Nanobody mutations against a Rhizorhabdus glycosyl hydrolase 108 family protein

Target sequence: MKTPFEQAVRYITRWEGVYSGDPADNGNWTGGKRGVGQLVGSQYGVTPAAIAGLRGIPVGSVTIETIRSITLEEAAKLALENYYLRPRLDMLPWNAVTASIMDFGWGAGPVQAIKLLQRMLDTADDGIMGPATAGAFRGLVTTQGVHFVAGAWWTIRDSFYELIIGKNPSNAKYEKGWDNRSRYFTPGDGEGWWAWFHA

Starting nanobody (VHH): EVQLVESGGGLVQAGGSLRLSCAASGFNFSLARFTWYRQAPGKEREWVAAIRFFGITEYADSVKGRFTISRDNSKNTVYLQMNSLKPEDTAVYYCNVRPIELDESQVDYWGQGTQVTVSS

A model of the two together, with the target as the first chain:
């Protein structure tokens, strides 16, 4: 079975993006806001603030060259910290469902991912990982198996994307991509992720 | 507006059977946990059976083996099949739903109830 780090690496490589210098993106500025500090960009989705923190350097010292030197390994470490460790997904057994929860939290935020998980489990839904949530998840996986729980989680993810489209119809152009992303973490995805993950 | 309408109650002899229905509207039926409760006169409301959106069922010990909860997503309806009925099953039966809310706080909704009377 692949590790959370290996999953983070695979996730990032699917971005296909390397350097981004878009001045409208707050995350491309050393000050963290459009027009504040210097426009230096991001790489693999890693912002000036994020790489400065990782390397232990001042954010004001980050240049375009600093950003373009960001490695895939560094990006994966930050992804693991922000979307796996900090949200405490490490309290869950590591399986395809947990990988999908991590992936969902990348797009919708880790707190939202945990709230939806808690609602699926019928536990308190405060968006905070704790022993009750982790125990309920472990119990459901033990009794129903990972394939069944993945299907249930996919249904939740897909319904969330449908809600977002209903609230803002301009998001309808993303519907197929979001549905494919939800199904990506299931045996029937057609991209071979399931076989890769379990190897 | 969330609406739950129970039906199928009535008078039945001990040992008989009834099938209760809960027709639901006003929320995503597929993303909801349904629960049957019952309340006899002068008693507190009692949990009877539950079904999650992925089909996991749970039963109170007093009804295990006699009652079966099920759902039909195509008809937006939840059922409670009650077999081997006893006089102590006499109560008003309530359908309860807790929809999975995706961006709001979760709230329970209740039907008006349907009377089940089991004669000895």

The site was a largely helical patch of the target, with hydrophobic residues such as M120, F148, I156 and F160 beside the charged R119 and loop residue D122. The nanobody engaged it with L31 and R33 in CDR1, F53, F54 and I56 in CDR2, and much of the CDR3 stretch from I100 to Q106. Numbering runs sequentially along each chain, without an antibody scheme.

All structures, and all gains and losses described here, were computational estimates rather than measurements. Each mutant was built on and compared with the baseline, meaning the best design up to that point. Mutations always refer to the nanobody.

Swapped into the starting design, F54E/R98K was predicted to impair binding. F54 had rested against target M120, L140, F148 and A152, while R98 in CDR3 only grazed D122. The mutant could not be placed reliably. A charge in that hydrophobic patch may have been costly in this background, but the mutations were not separated. The baseline stayed.

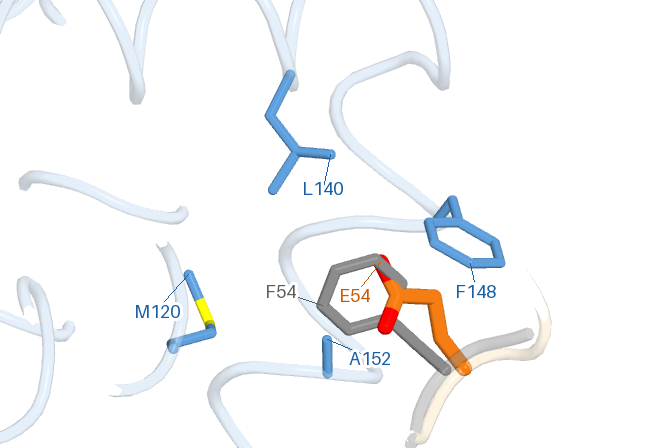
F54E overlaid on the earlier pose near target M120, L140, F148 and A152, with the old side chain gray, the new one orange and target residues blue. Each close-up shows one of several predicted models, with close polar atoms joined by dashes; a bond that most other predictions lack is treated as absent in the text.

Mutant E101V/L102G showed a predicted gain in affinity. E101 had made a backbone hydrogen bond to target R119, and L102 had lain against L116, S159, F160 and L163. The pose shifted, and V101 took over S159, F160 and L163 while G102 hardly reached the target. Nanobody R52 and R98 gained salt bridges to D122 and D125 respectively, I100 reached M120, and D103 lost L163 and K167. Glycine may have let the loop settle with valine on the hydrophobic surface. This became the baseline.

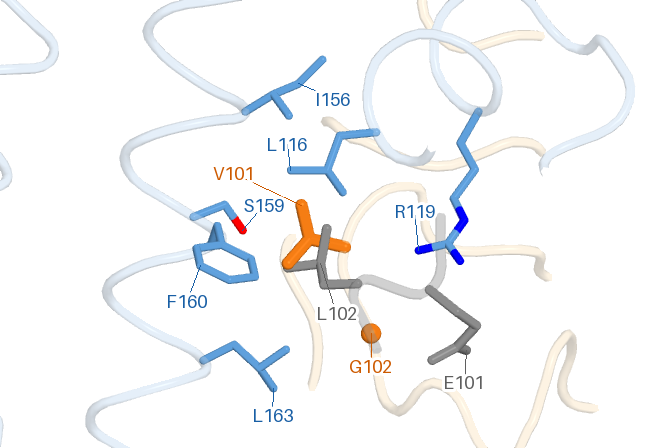
E101V/L102G with target L116, R119, I156, S159, F160 and L163.

With R33F/F54E added, the complex was expected to be much less stable. R33 had formed a salt bridge with target D122, and F54 still lay against M120, L140, F148 and A152. The pair removed both a charge pairing and an aromatic contact, and no dependable pose emerged. Neither mutation was kept at this stage.

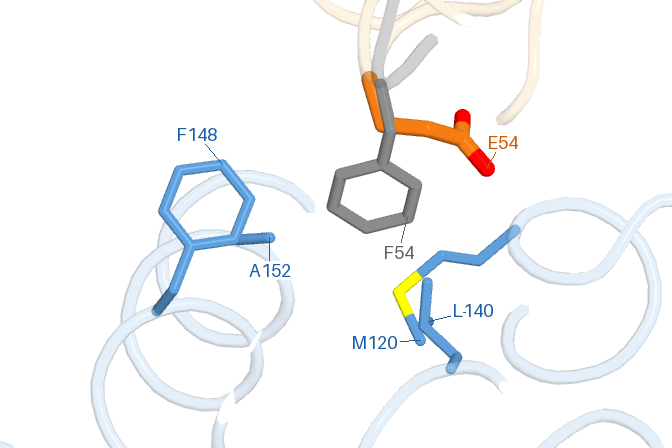
F54E overlaid on the earlier pose near target M120, L140, F148 and A152.

With V101D/E104F/Q106K, the modelled association deteriorated sharply. V101 had covered target S159, F160 and L163, E104 had paired with R119, and Q106 had no lasting contact. The mutant's position was uncertain. Aspartate is costly to bury and phenylalanine cannot form a salt bridge, so either could have contributed. The baseline was unchanged.

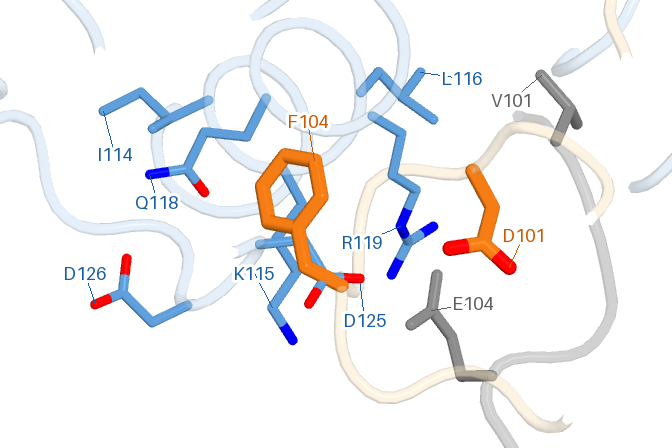
V101D and E104F overlaid on the earlier pose near target K115, L116, R119 and D125.

Introducing F54E/R98K/V107P boosted predicted binding greatly. E54 lay against target L140, Q144 and F148, giving up M120 and A152, while neighboring F53 gained L140 and F148. Plausibly F53 now filled the hydrophobic patch, leaving glutamate at its more polar edge. K98 lost the salt bridge to D125, and position 107 made no stable contact before or after. Proline may have stiffened CDR3, but it cannot take sole credit, since the earlier F54E/R98K mutant also lacked E101V/L102G. All three mutations entered the baseline.

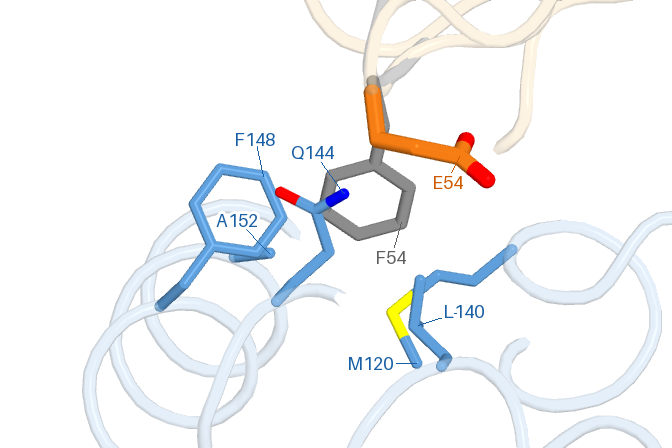
F54E with target M120, L140, Q144, F148 and A152.

Mutant I100L/V101D showed a large loss in computed affinity. I100 had sat against target R119, M120 and I156, and V101 against I156, S159, F160 and L163. No convincing pose was found. Leucine kept the hydrophobicity but changed the branching, whereas aspartate put a charge on a mostly nonpolar surface and seemed the likelier problem. The pair was dropped.

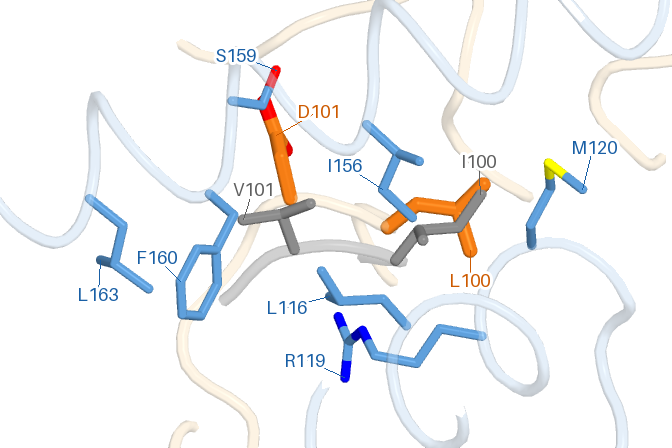
I100L/V101D with target R119, M120, I156, S159, F160 and L163.

The complex carrying R33Y/I100E was predicted to be far less stable. Tyrosine could not reproduce the salt bridge from R33 to target D122, and glutamate replaced the hydrocarbon contact of I100 with M120 and I156. Nearby R119 apparently did not compensate for the new charge, although the mutant could not be positioned well enough to tell. The baseline stood.

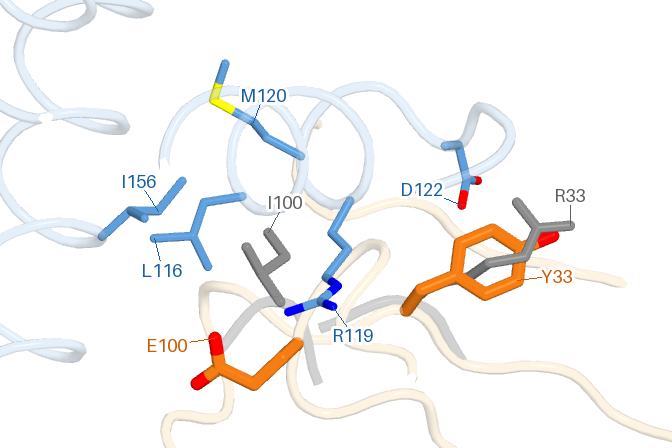
R33Y/I100E overlaid on the earlier pose near target R119, M120, D122 and I156.

With K98R/I100M/Q106R, the predicted association weakened greatly, and the mutant was discarded. Neither K98 nor Q106 had a persistent contact, so I100 was the only replaced residue that had held the target, at R119, M120 and I156. The new pose was unreliable. Flexible methionine may have fitted less well than branched isoleucine, though the arginines could also have disturbed CDR3.

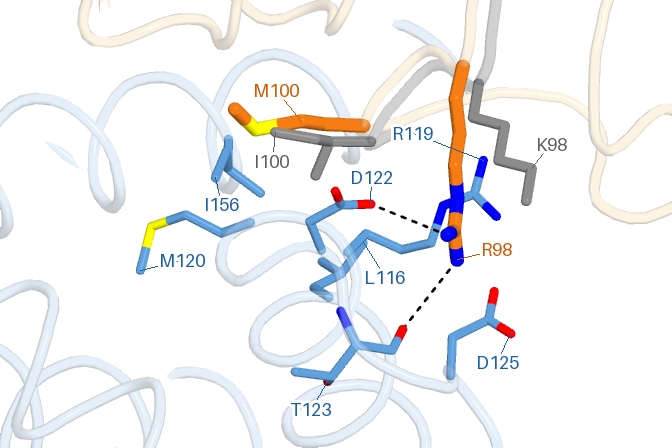
K98R and I100M with target R119, M120, D122, D125 and I156.

Swapped into the baseline, R33F/S105D improved predicted binding. F33 gave up the salt bridge to target D122 but stayed against that residue and also reached M120. K98 now paired with D122, and E104 gained a hydrogen bond to Q112 and a salt bridge to K115. Position 105 had no regular contact in either form. Lysine seemed to take over the charge pairing while the ring added nonpolar contact. R33F had fared poorly alongside F54E earlier, so its context or D105 probably mattered. Both mutations were carried forward.

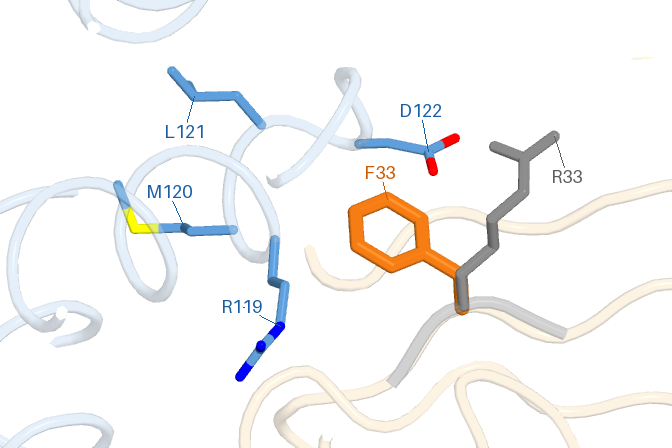
R33F with target R119, M120, L121 and D122.

Mutant R52K/I100V gave a steep drop in predicted affinity and was not kept. R52 in CDR2 had only brushed target M120, L121 and D122, whereas I100 lay firmly against R119, M120 and I156. The mutant had no well-defined pose. Valine is one carbon smaller than isoleucine and may have left a gap, but an effect of R52K could not be excluded.

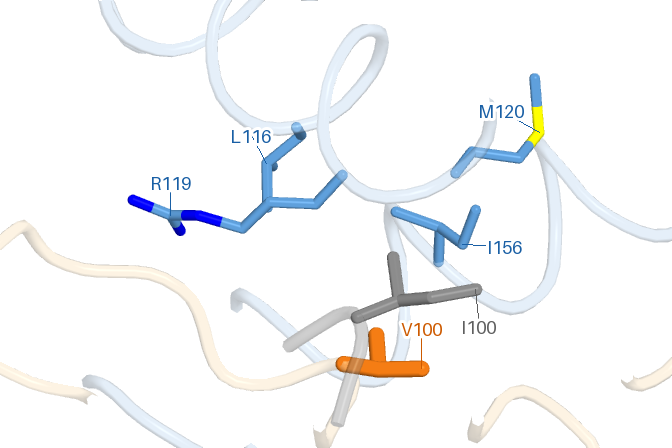
I100V overlaid on the earlier pose near target L116, R119, M120 and I156.

With N28L/F33L in CDR1, the modelled complex was much less stable. N28 had hydrogen bonded to target S159, but L28 only skimmed T155 and S159. L33 lost M120 and scarcely reached D122. The salt bridge from K98 to D122 and the hydrogen bond from E104 to Q112 also disappeared. Leucine apparently replaced neither the polar amide nor the flat ring, and the baseline was retained.

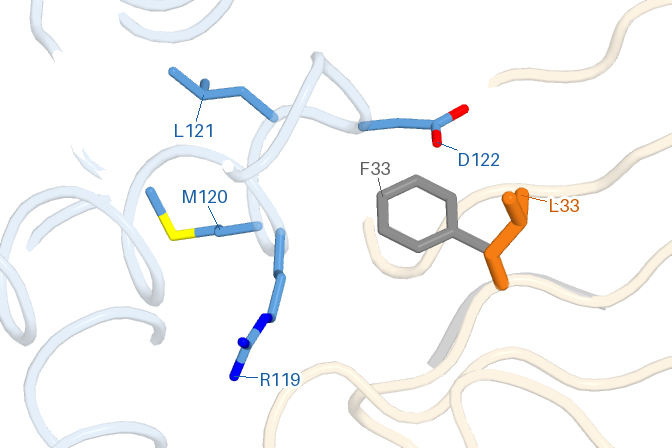
F33L with target R119, M120, L121 and D122.

With V101F/E104Q, the association appeared far weaker in the prediction. V101 had fitted against target I156, S159, F160 and L163, while E104 engaged Q112, K115 and R119. No trustworthy pose resulted. Phenylalanine may have been too bulky for the valine's place, and glutamine, though similar in size to glutamate, lacked the charge for its salt bridges. Neither was adopted.

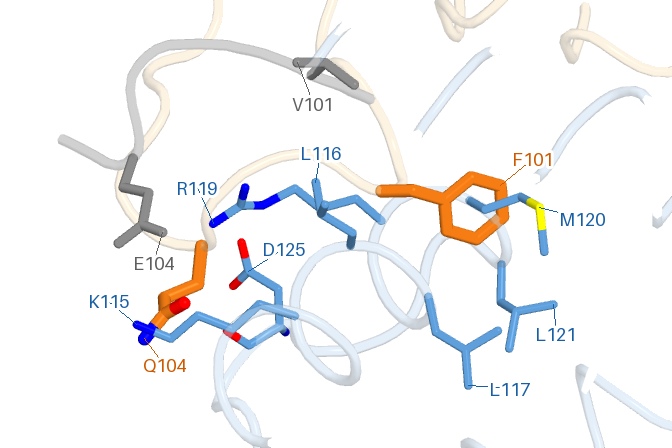
V101F/E104Q overlaid on the earlier pose near target K115, L116, R119 and M120.

Introducing F33R/V101A severely impaired computed binding, so the baseline stayed. The mutations removed the ring that lay on target M120 and D122 and trimmed the side chain covering I156, S159, F160 and L163. The mutant's placement was unresolved. Arginine had been workable at position 33 in earlier baselines, which suggested that alanine's small size accounted for part of the loss.

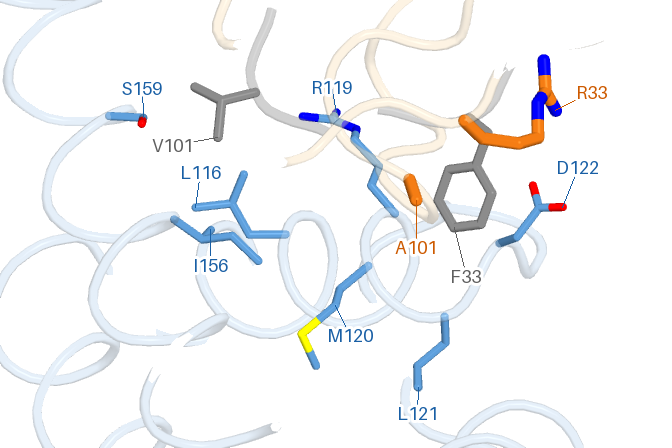
F33R/V101A overlaid on the earlier pose near target R119, M120, D122, I156 and S159.

Mutant F33Y/I100R showed a large predicted loss in affinity and was set aside. Tyrosine added a hydroxyl to the ring contacting target M120 and D122. Arginine put a long, positive side chain where I100 had met M120, I156 and the likewise positive R119. That looked the harsher change, but without a credible pose the cause remained open.

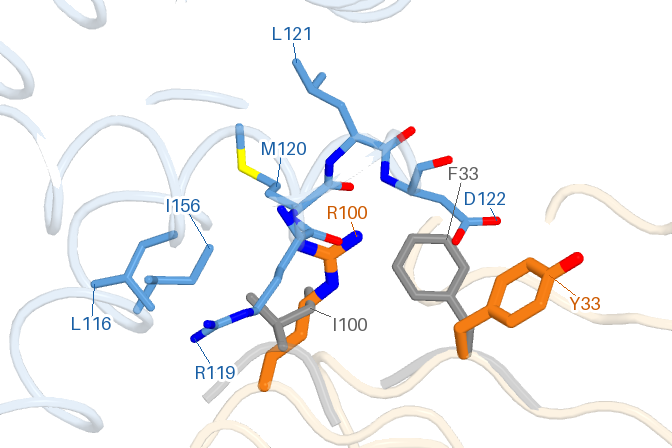
F33Y/I100R overlaid on the earlier pose near target R119, M120, D122 and I156.

With F53S/I100V/E104F, the complex was expected to lose much of its stability. Serine removed the ring lying against target M120, L140, F148 and A152, valine shortened the side chain at R119, M120 and I156, and phenylalanine eliminated the charge facing K115 and R119. The mutant could not be located on the target with any certainty, and the loss could not be apportioned. None of these was kept.

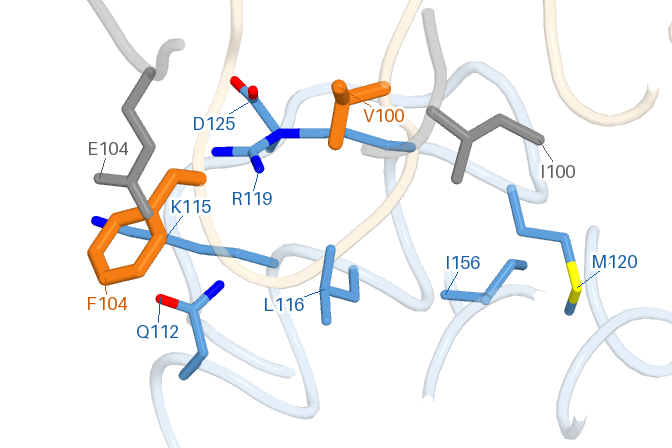
I100V and E104F overlaid on the earlier pose near target Q112, K115, R119, M120 and I156.

With L31F/F33W, the modelled association deteriorated greatly. F31 kept the leucine's contacts with target T155 and I156 and added A152. W33 stayed on D122 but exchanged M120 for L121. These modest changes did not explain so large a loss, although the bigger rings may have crowded CDR1. The baseline remained.

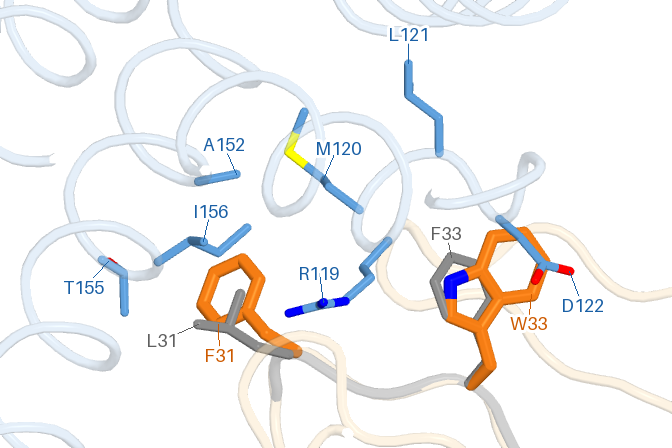
L31F/F33W with target M120, L121, D122, A152, T155 and I156.

Swapped into the baseline, F33R/V101D was predicted to weaken binding drastically and was not adopted. It removed the ring from target M120 and D122 and put a charge where V101 had met I156, S159, F160 and L163. As with the other V101D mutants, no reliable pose emerged, consistent with this surface disfavoring aspartate.

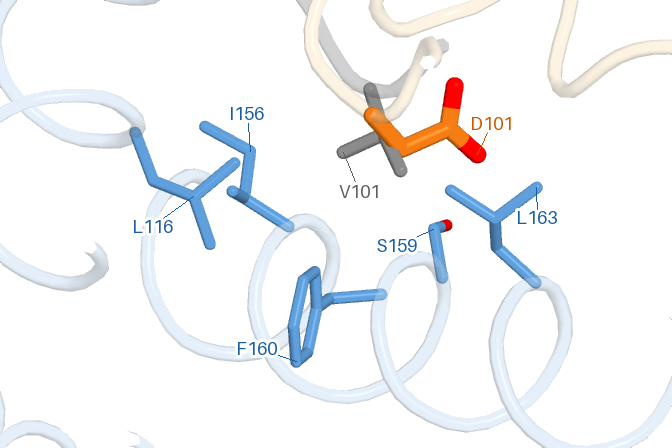
V101D with target L116, I156, S159, F160 and L163.

The best design overall was R33F/F54E/R98K/E101V/L102G/S105D/V107P, with a confidently modelled interface and far better predicted binding than the start.

Final sequence: EVQLVESGGGLVQAGGSLRLSCAASGFNFSLAFFTWYRQAPGKEREWVAAIRFEGITEYADSVKGRFTISRDNSKNTVYLQMNSLKPEDTAVYYCNVKPIVGDEDQPDYWGQGTQVTVSS

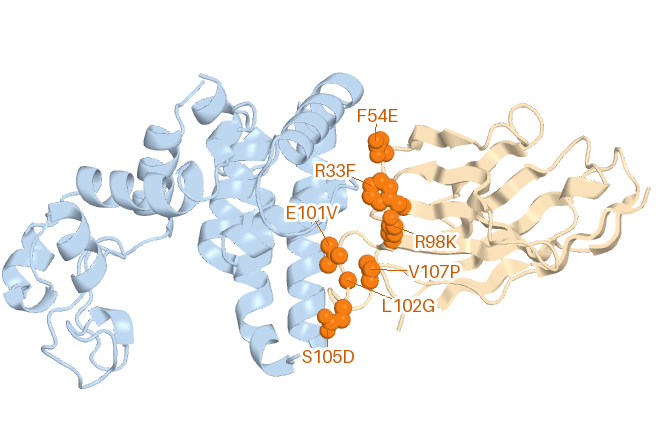
The whole final complex, with the target pale blue, the nanobody pale orange and side chains differing from the start as orange spheres.

For this target, the predictions favored a hydrophobic center made of well-fitted side chains: F33 and F53 against target M120, with F53 extending to L140, F148 and A152, and the branched I100 and V101 spanning M120, I156, F160 and L163. Nanobody L31 added T155 and I156. Around that center they favored polar partners: N28 for target S159, a positive K98 for D122, and a negative E104 for K115 and R119. E54 suited the edge near Q144 only in some backgrounds, and G102, D105 and P107 came along in improved mutants without lasting contacts of their own.

The predictions argued against charge or altered size at positions 100 and 101, even a conservative replacement of I100, losing the ring at 53 or the charge at 104, and replacing F33 once it was established. Every mutant combined several mutations, so these preferences are inferences, best supported where different combinations agreed, as at positions 100 and 101.